The target was a glycine--tRNA ligase from Chloroflexota, possibly a single domain of this enzyme, which attaches glycine to its tRNA. The site was a surface of helices and adjoining loops, addressed by a 64-residue minibinder with three helices.

Target sequence: MDAVLAAQGSNPAHCAIAVRELTEWVSRPDWHTILPAYARCVRIVRSAPASPDTQSYQILPGSEPAELGLLEALQTTEAQLAGSQSATSPNAMLSAFTPMIPAVNRFFDEVLVMAEDAQVRQNRLALVGRIAALAEGVADFSRLEGF

Starting binder: QKRRKGWSKEQYEQYEYYNKEDEEEELEILMLLVKRLFSGLGSKILEEAKETVKKAYLKNKKKQ

In silico complex, binder last:
Amino acid sequence: MDAVLAAQGSNPAHCAIAVRELTEWVSRPDWHTILPAYARCVRIVRSAPASPDTQSYQILPGSEPAELGLLEALQTTEAQLAGSQSATSPNAMLSAFTPMIPAVNRFFDEVLVMAEDAQVRQNRLALVGRIAALAEGVADFSRLEGF
Amino acid sequence: QKRRKGWSKEQYEQYEYYNKEDEEEELEILMLLVKRLFSGLGSKILEEAKETVKKAYLKNKKKQ
């Protein structure tokens, strides 16, 4: 057995697999419908004065139907990711995210995230921030030996 | 539309900017996604990953 390959173990293979997975997603004919939905969530969160508390979302009286639809879709995505018994990966994240894209698109078409009412605004930012956070920590190579 | 009435000029401009599809910002966000998805990589390996994904993105855009 090659001692160099053993010392570098799964890290180069995990990285190569993850890069291949993301590259395949990016190469899809429908990638132009996937990335913009995610990008809108990232853009609006980046514009906020402070990072939203993603765990603070509450259903408020008068919540928009598109807002509630987005929450339901997000909960389904989160449940799918939590149910995975393998390490999370670009495939896992993007396959769980893709079904919520119609709800994301409807939300941004119908709901103003940056509402003048601060409570409503912070609440909507929490929801969108939770979506943006789906990519965080998907593959954390800092815990694997051989980096 | 109703959601745009009552917005200040600044609110409308921020909404339009952050909801606008912008290919340059899409690429920037894709590079951020690479960084987040592959956290903890050494900087050389991360740059190689970014270049590989960027090439696929740009190749796909040419097919569109």

All structures here were computed, and each effect on binding came from a calculation rather than an experiment. Throughout, replaced residues belong to the binder and the residues they touched belong to the target.

The first mutant was R36K+L37M, in the second helix. Arg36 had formed a salt bridge with Glu136, and Leu37 had rested on Leu22, Pro90 and Ala135. In simulations, this variant was predicted to bind more favorably than the starting design and became the running best. Lys36 kept the salt bridge, Met37 additionally reached Met93, Leu94 and Val138, and backbone hydrogen bonds formed with target residues 137 to 139. Flexible methionine probably filled this hydrophobic patch better, although the two replacements were not separated.

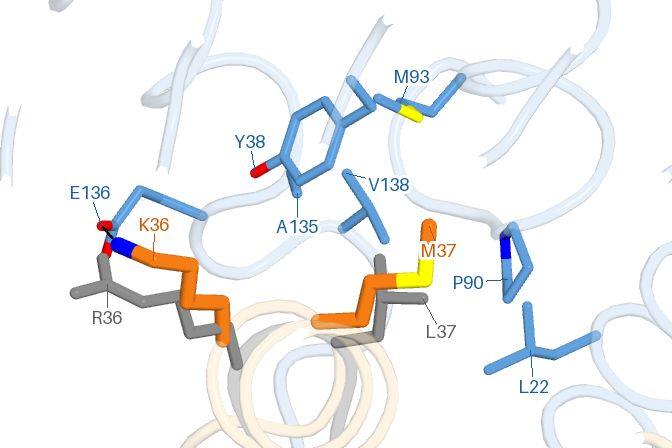
R36K+L37M near target Leu22, Met93 and Glu136, with old side chains gray, new ones orange and target residues blue. These views use one predicted model apiece and draw its polar contacts as dashes; only those that persist from model to model count as bonds in the text.

W7T+L32Q+V34W+K36Y altered Lys36, the partner of Glu136, and three lightly engaged residues: Trp7 near Leu112, Leu32 near Arg46 and Val34 near Leu22. Following these replacements, the binder was predicted to bind far more weakly. No reliable docking arrangement emerged. Bulky rings at 34 and 36 may have crowded the interface.

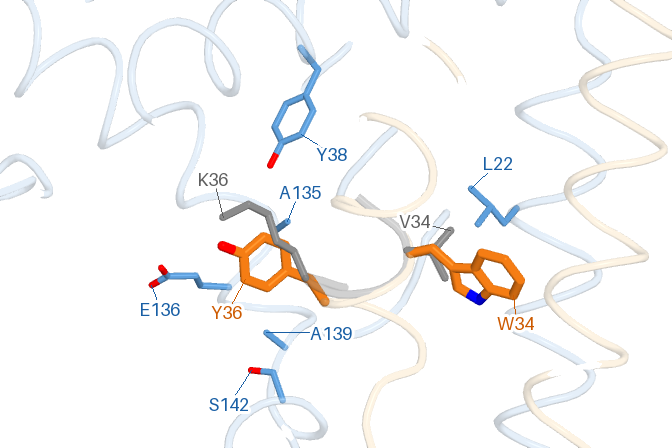
K36Y and V34W near target Leu22, Tyr38 and Glu136.

In Q11N+Y17H+Y18W+F38L, Gln11 had lain against Leu112, both tyrosines against Arg43, and Phe38 against Ala18, Val19, Leu22, Pro90 and Ala139. With these replacements present, modelled binding appeared essentially unaffected, and the running best stayed. Asn11, His17 and Trp18 retained the main partners, while Leu38 touched Leu22 and Phe141. Leucine apparently preserved enough hydrophobic bulk.

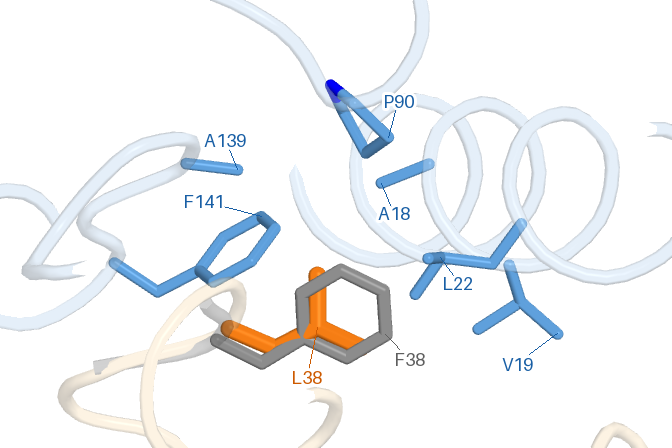
F38L among target Ala18, Val19, Leu22 and Phe141.

Q11S+L33K+G40D changed Gln11 on Leu112, Leu33 on Tyr38, and Gly40, which grazed Phe141 and Ser142. The combination appeared severely detrimental to predicted binding and was dropped. The binder could not be placed with confidence. Lysine may have brought charge into a nonpolar contact, and aspartate may have strained the loop or repelled target Asp140.

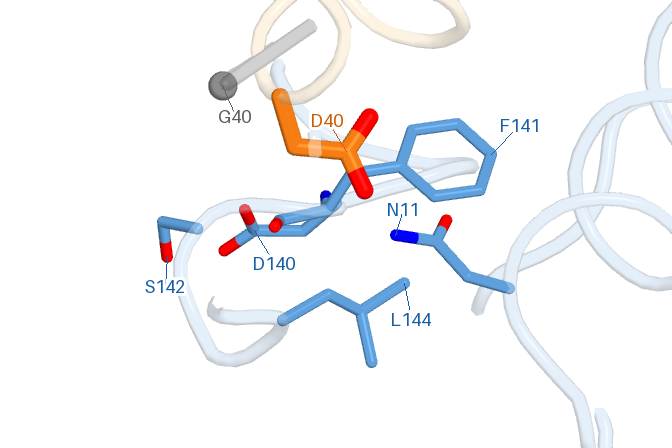
G40D, overlaid on the earlier pose, near target Asp140, Phe141 and Ser142.

R3Y+V53L replaced Arg3, only just in reach of Asp109, and Val53, which sat on Leu22 from the third helix. For this variant, computed binding strength persisted at about the same level, so it was not adopted. Tyr3 found no lasting partner. Leu53 extended to Thr23 and Val26, suggesting room for a slightly longer aliphatic chain but little reward.

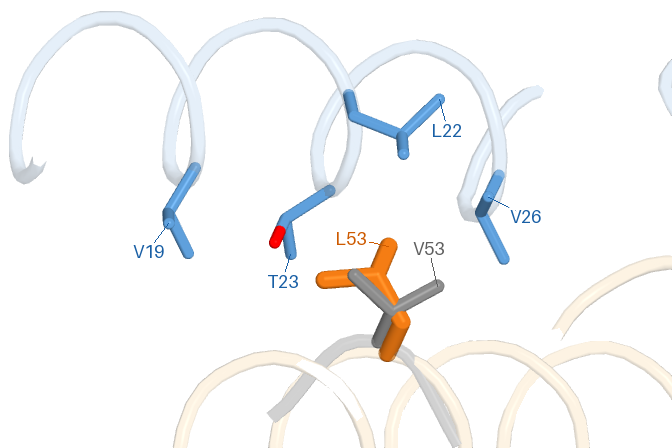
V53L beside target Leu22, Thr23 and Val26.

N19D+I29M+F38D+L41I altered Asn19, hydrogen-bonded to Arg40; Ile29, on Ala39 and Val42; Phe38, in the patch around Val19; and Leu41, on Cys15 and Phe141. In simulations, it was predicted to bind far less favorably than the running best. No dependable complex resulted. Aspartate at 38 was the likeliest cause, since burying a carboxylate among hydrophobic groups is costly.

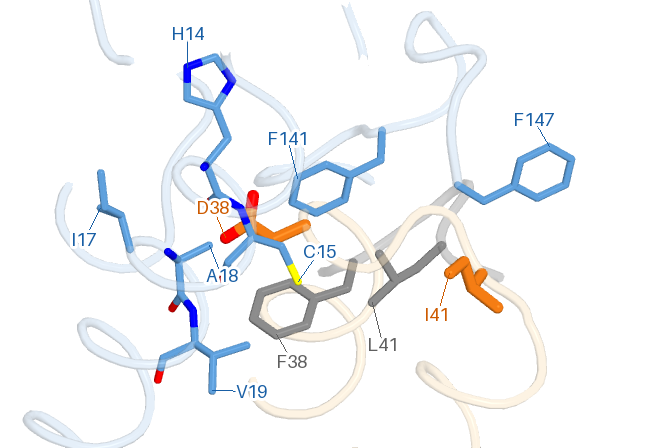
F38D and L41I, overlaid on the earlier pose, near target Cys15, Val19 and Phe141.

Before Y17F+I29H+K36L, Tyr17 had leaned on Arg43, Ile29 on Ala39 and Val42, and Lys36 had paired with Glu136. Following the change, the binder was expected to bind about as strongly as before, leaving the running best in place. Phe17 scarcely reached Arg43, but His29 hydrogen-bonded to it. Leu36 turned toward Tyr38 and Val42 and kept the backbone bond to Gly137. These contacts may have offset the lost salt bridge.

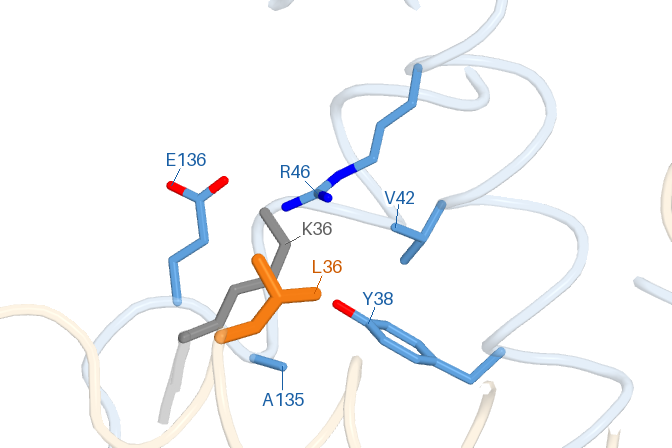
K36L near target Tyr38, Val42 and Glu136.

R4H+E26L+L32I changed Arg4, which had no stable partner, Glu26, which lay on Leu35, and Leu32, which skimmed Val42 and Arg46. In the presence of these replacements, predicted binding appeared enhanced, and this mutant became the running best. His4 hydrogen-bonded to the Asp109 backbone, Leu26 covered Leu35 and Pro36, and Ile32 settled against Arg46. Removing a charge from a nonpolar surface plausibly contributed.

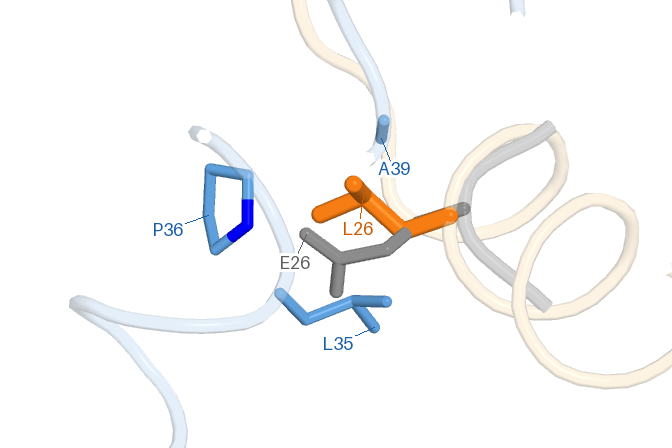
E26L beside target Leu35, Pro36 and Ala39.

In Y17F+L33A+V34F+K36S, Tyr17 had bonded through its backbone to Arg43, Leu33 had touched Tyr38, Val34 had brushed Leu22, and Lys36 had paired with Glu136. The set appeared strongly detrimental to modelled binding and was discarded. The binder shifted: Phe34 occupied the patch around Pro90, Met93 and Leu94, Ser36 lost the salt bridge, and binder Trp7 and Gln11 left Leu112. The new ring may have competed with binder Met37 for that patch.

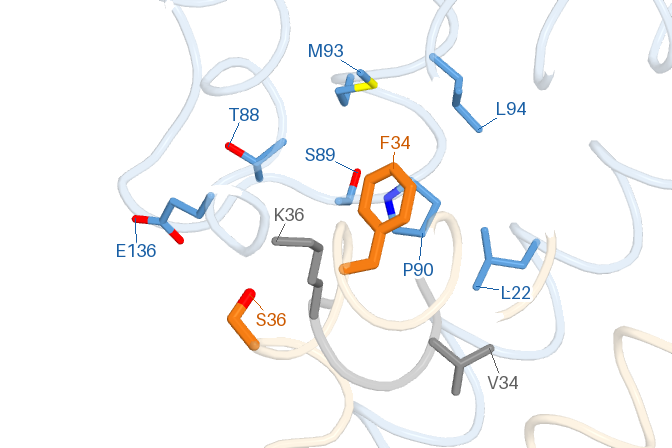
V34F and K36S near target Pro90, Met93 and Glu136, with the old binder overlaid on the new pose.

R3F+Q11E+Y15K+Y18F involved Arg3 and Tyr15, both now engaged with Asp109, Gln11 on Leu112, and Tyr18 on Ile44, Ser47 and Met114. Predicted binding strength held roughly steady, and the running best was retained. Phe3 lost the salt bridge and Glu11 approached the like-charged Glu116, while Lys15 bonded to the Asp109 backbone. Phe18 kept the same packing, suggesting that the hydroxyl was dispensable.

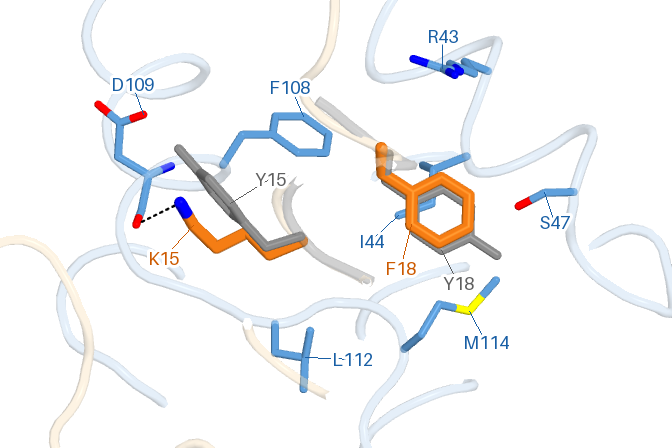
Y18F and Y15K near target Ile44, Asp109 and Met114.

Y17H+L30E+L41D replaced Tyr17 at Arg43, Leu30 on Leu35, and Leu41 on Cys15 and Phe141. In simulations, this variant was computed to bind much less favorably than the running best. Its placement was unresolved. Because His17 had been tolerated earlier, the acids introduced at hydrophobic contacts were the more probable cause.

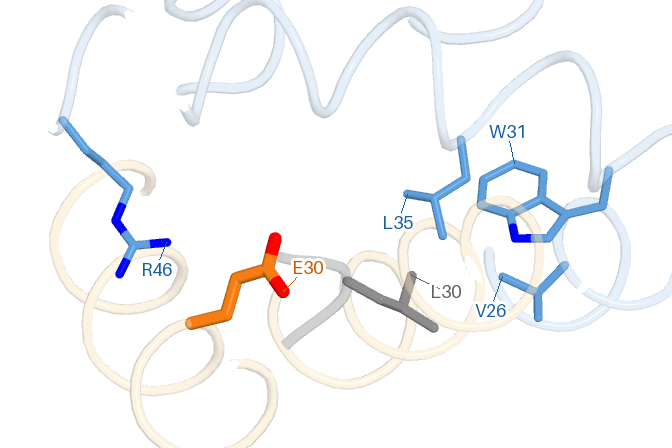
L30E, overlaid on the earlier pose, near target Val26, Trp31 and Leu35.

W7M+K36Y+M37Y+T52H changed Trp7 on Leu112, Lys36 at Glu136, Met37 in the Met93 patch, and Thr52 on Val19. Following these replacements, computed binding was far weaker, and they were dropped. The binder moved, with Tyr37 lying on Thr88, Ser89 and Pro90 without the former backbone bonds. Tyr36 could not form the salt bridge, Met7 lost contact, and His52 gained a hydrogen bond to Thr23. A rigid ring probably fitted poorly where methionine had nestled.

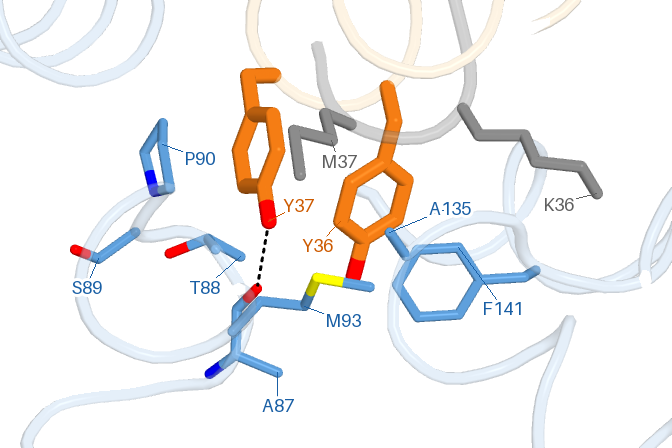
M37Y and K36Y near target Thr88, Pro90 and Ala135.

L26A+M37L shortened Leu26, which had covered Leu35 and Pro36, and restored the original leucine in place of Met37, which had spanned Leu22, Pro90, Met93, Leu94 and Val138. With the pair present, predicted binding appeared diminished, so both were rejected. Ala26 hardly reached Leu35. Leu37 kept the backbone bonds but missed Pro90 and Leu94. Reduced hydrophobic coverage at either position could explain the decline.

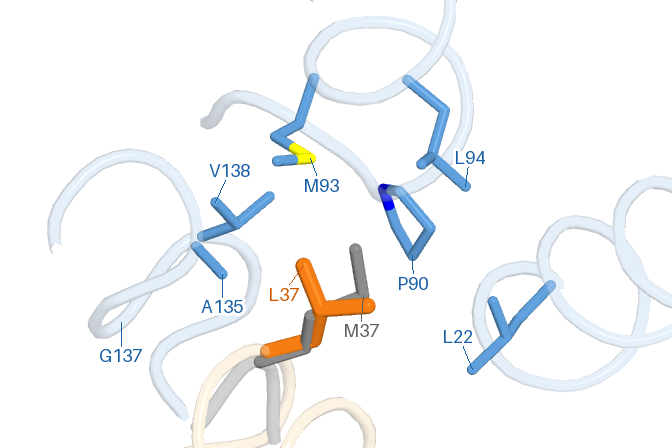
M37L among target Leu22, Pro90, Met93 and Leu94.

In Q14R+Y15A+E21L+L33M, Gln14 had grazed Met114, Tyr15 had hydrogen-bonded to Asp109, Glu21 had touched Pro36, and Leu33 had rested on Tyr38. The combination appeared beneficial to modelled binding and became the running best. Arg14 lay across Leu112 and Met114 and formed a salt bridge with Glu116. Leu21 spread over Pro36, Ala39, Arg40 and Arg43, and Met33 added Leu94. Together these gains seemingly outweighed the Asp109 bonds lost by binder positions 4 and 15.

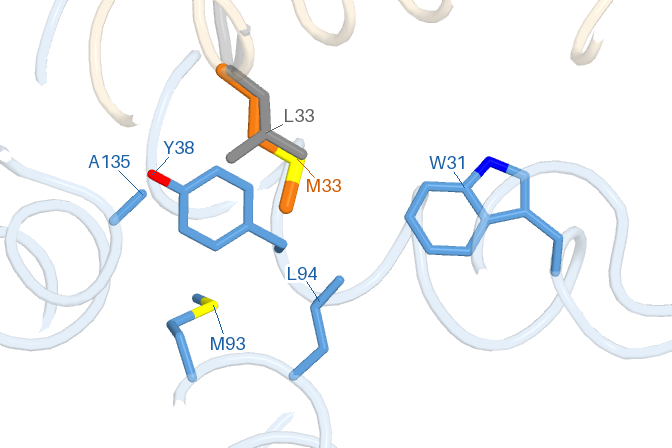
L33M near target Tyr38, Met93 and Leu94.

T52A+V53Y altered the third helix, where Thr52 had met Val19 and Val53 had met Leu22. For this variant, predicted binding strength shrank sharply, and the running best stayed. No credible binding position was found. Tyrosine may have been too large for a space that had accepted leucine, though trimming Thr52 could also have mattered.

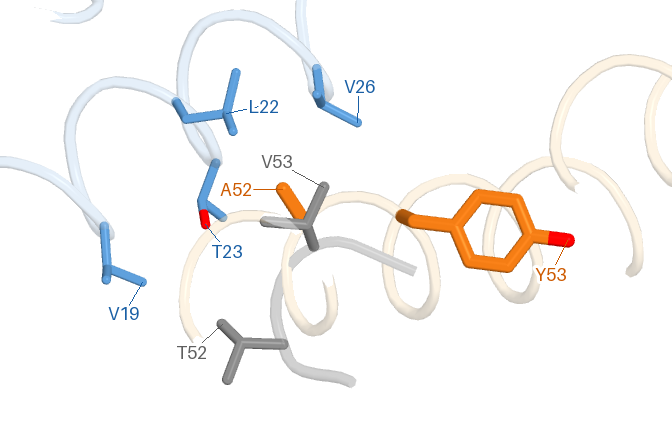
T52A+V53Y, overlaid on the earlier pose, near target Val19, Leu22 and Thr23.

Q1S+V53I+K54R replaced Val53 on Leu22, along with Gln1 and Lys54, neither of which had a consistent partner. In simulations, it was predicted to bind about as favorably as the running best and was not kept. Ser1 and Arg54 remained unengaged, while Ile53 added Thr23. A modest aliphatic enlargement again seemed to be accommodated without benefit.

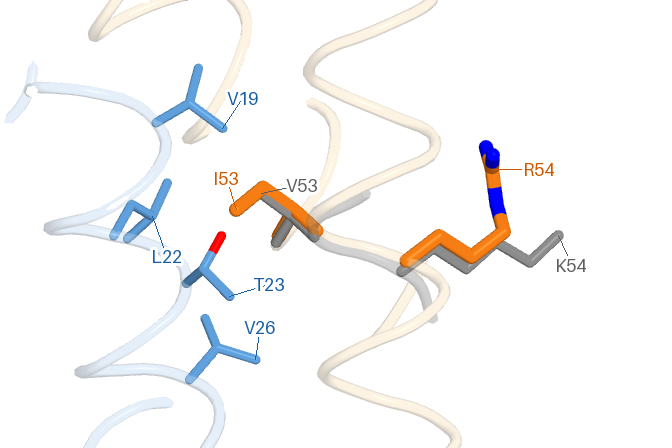
V53I and K54R, shown with target Leu22, Thr23 and Val26.

R14L+T52I changed Arg14, paired with Glu116 and lying on Leu112 and Met114, and Thr52 on Val19. Following the change, the binder was predicted to bind more weakly, and the mutant was set aside. Leu14 only brushed Met114, and the backbone bonds from binder Tyr18 and Asn19 disappeared. Since Ile52 still touched Val19, losing arginine's reach and charge was the likelier explanation.

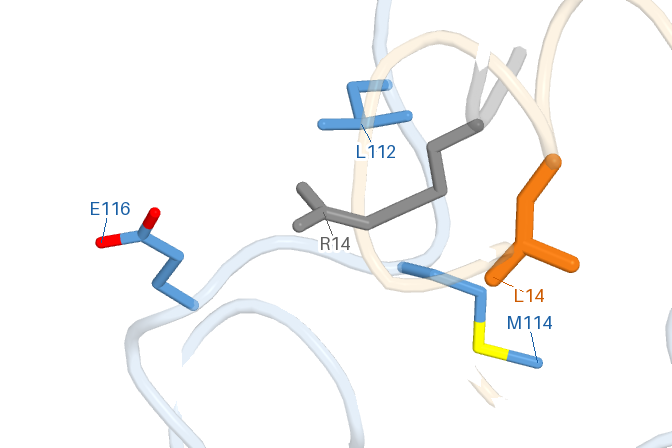
R14L near target Leu112, Met114 and Glu116.

I29T+K36L+F38V replaced Ile29 on Ala39, Val42 and Arg43, Lys36 at Glu136, and Phe38 in the patch between Val19 and Phe141. In the presence of these replacements, computed binding appeared greatly diminished, and they were rejected. The model gave no trustworthy arrangement. Leu36 had been tolerated before, so suspicion fell on the smaller side chains at 29 and 38, which may have left their sites underfilled.

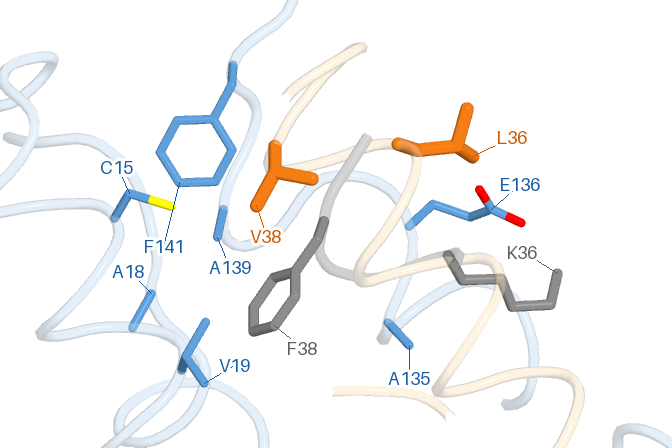
K36L and F38V, overlaid on the earlier pose, near target Val19, Glu136 and Phe141.

The overall best design carried R4H+Q14R+Y15A+E21L+E26L+L32I+L33M+R36K+L37M. It was predicted to bind far better than the start, with a confidently modelled interface.

Final binder: QKRHKGWSKEQYERAEYYNKLDEEELLEILMIMVKKMFSGLGSKILEEAKETVKKAYLKNKKKQ

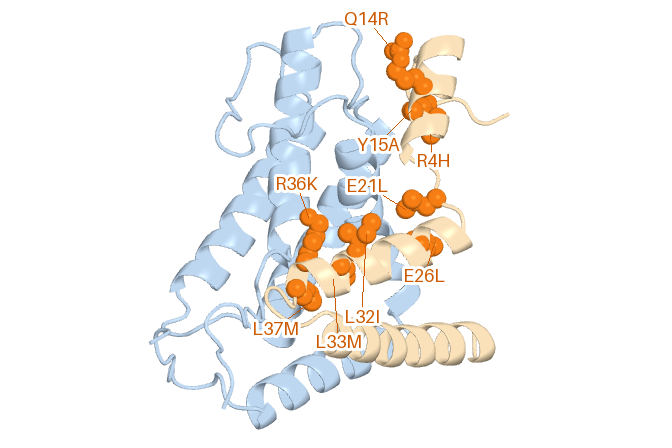
The whole final complex, with the target pale blue, the binder pale orange and side chains differing from the start as orange spheres.

The predictions favored a hydrophobic anchor at binder positions 37 and 38: flexible methionine against target Leu22, Pro90, Met93 and Leu94, followed by phenylalanine, or at least leucine, near Leu22 and Phe141. Backbone hydrogen bonds from binder residues 36, 37 and 39 to target segment 137 to 141 accompanied this anchor. Nonpolar side chains at binder positions 21, 26, 29, 30 and 33 covered the target helix from Leu35 to Arg43, though histidine was tolerated at 29. Position 18 accepted different aromatic rings, Leu41 covered target Cys15 and Phe141, and position 53 suited valine, leucine or isoleucine.

Charge was favored where it met an opposite partner, notably binder Arg14 with target Glu116. Binder Glu25 and Glu28 likewise paired with target Arg43 and Arg46, and Lys36 with Glu136, although that last pairing proved replaceable in one mutant. The predictions argued against charges at binder positions 30, 33, 38, 40 and 41, aromatic rings at 34, 36, 37 and 53, and small side chains at 26, 29 and 38. Because every mutant combined replacements, these position-specific preferences remained inferences.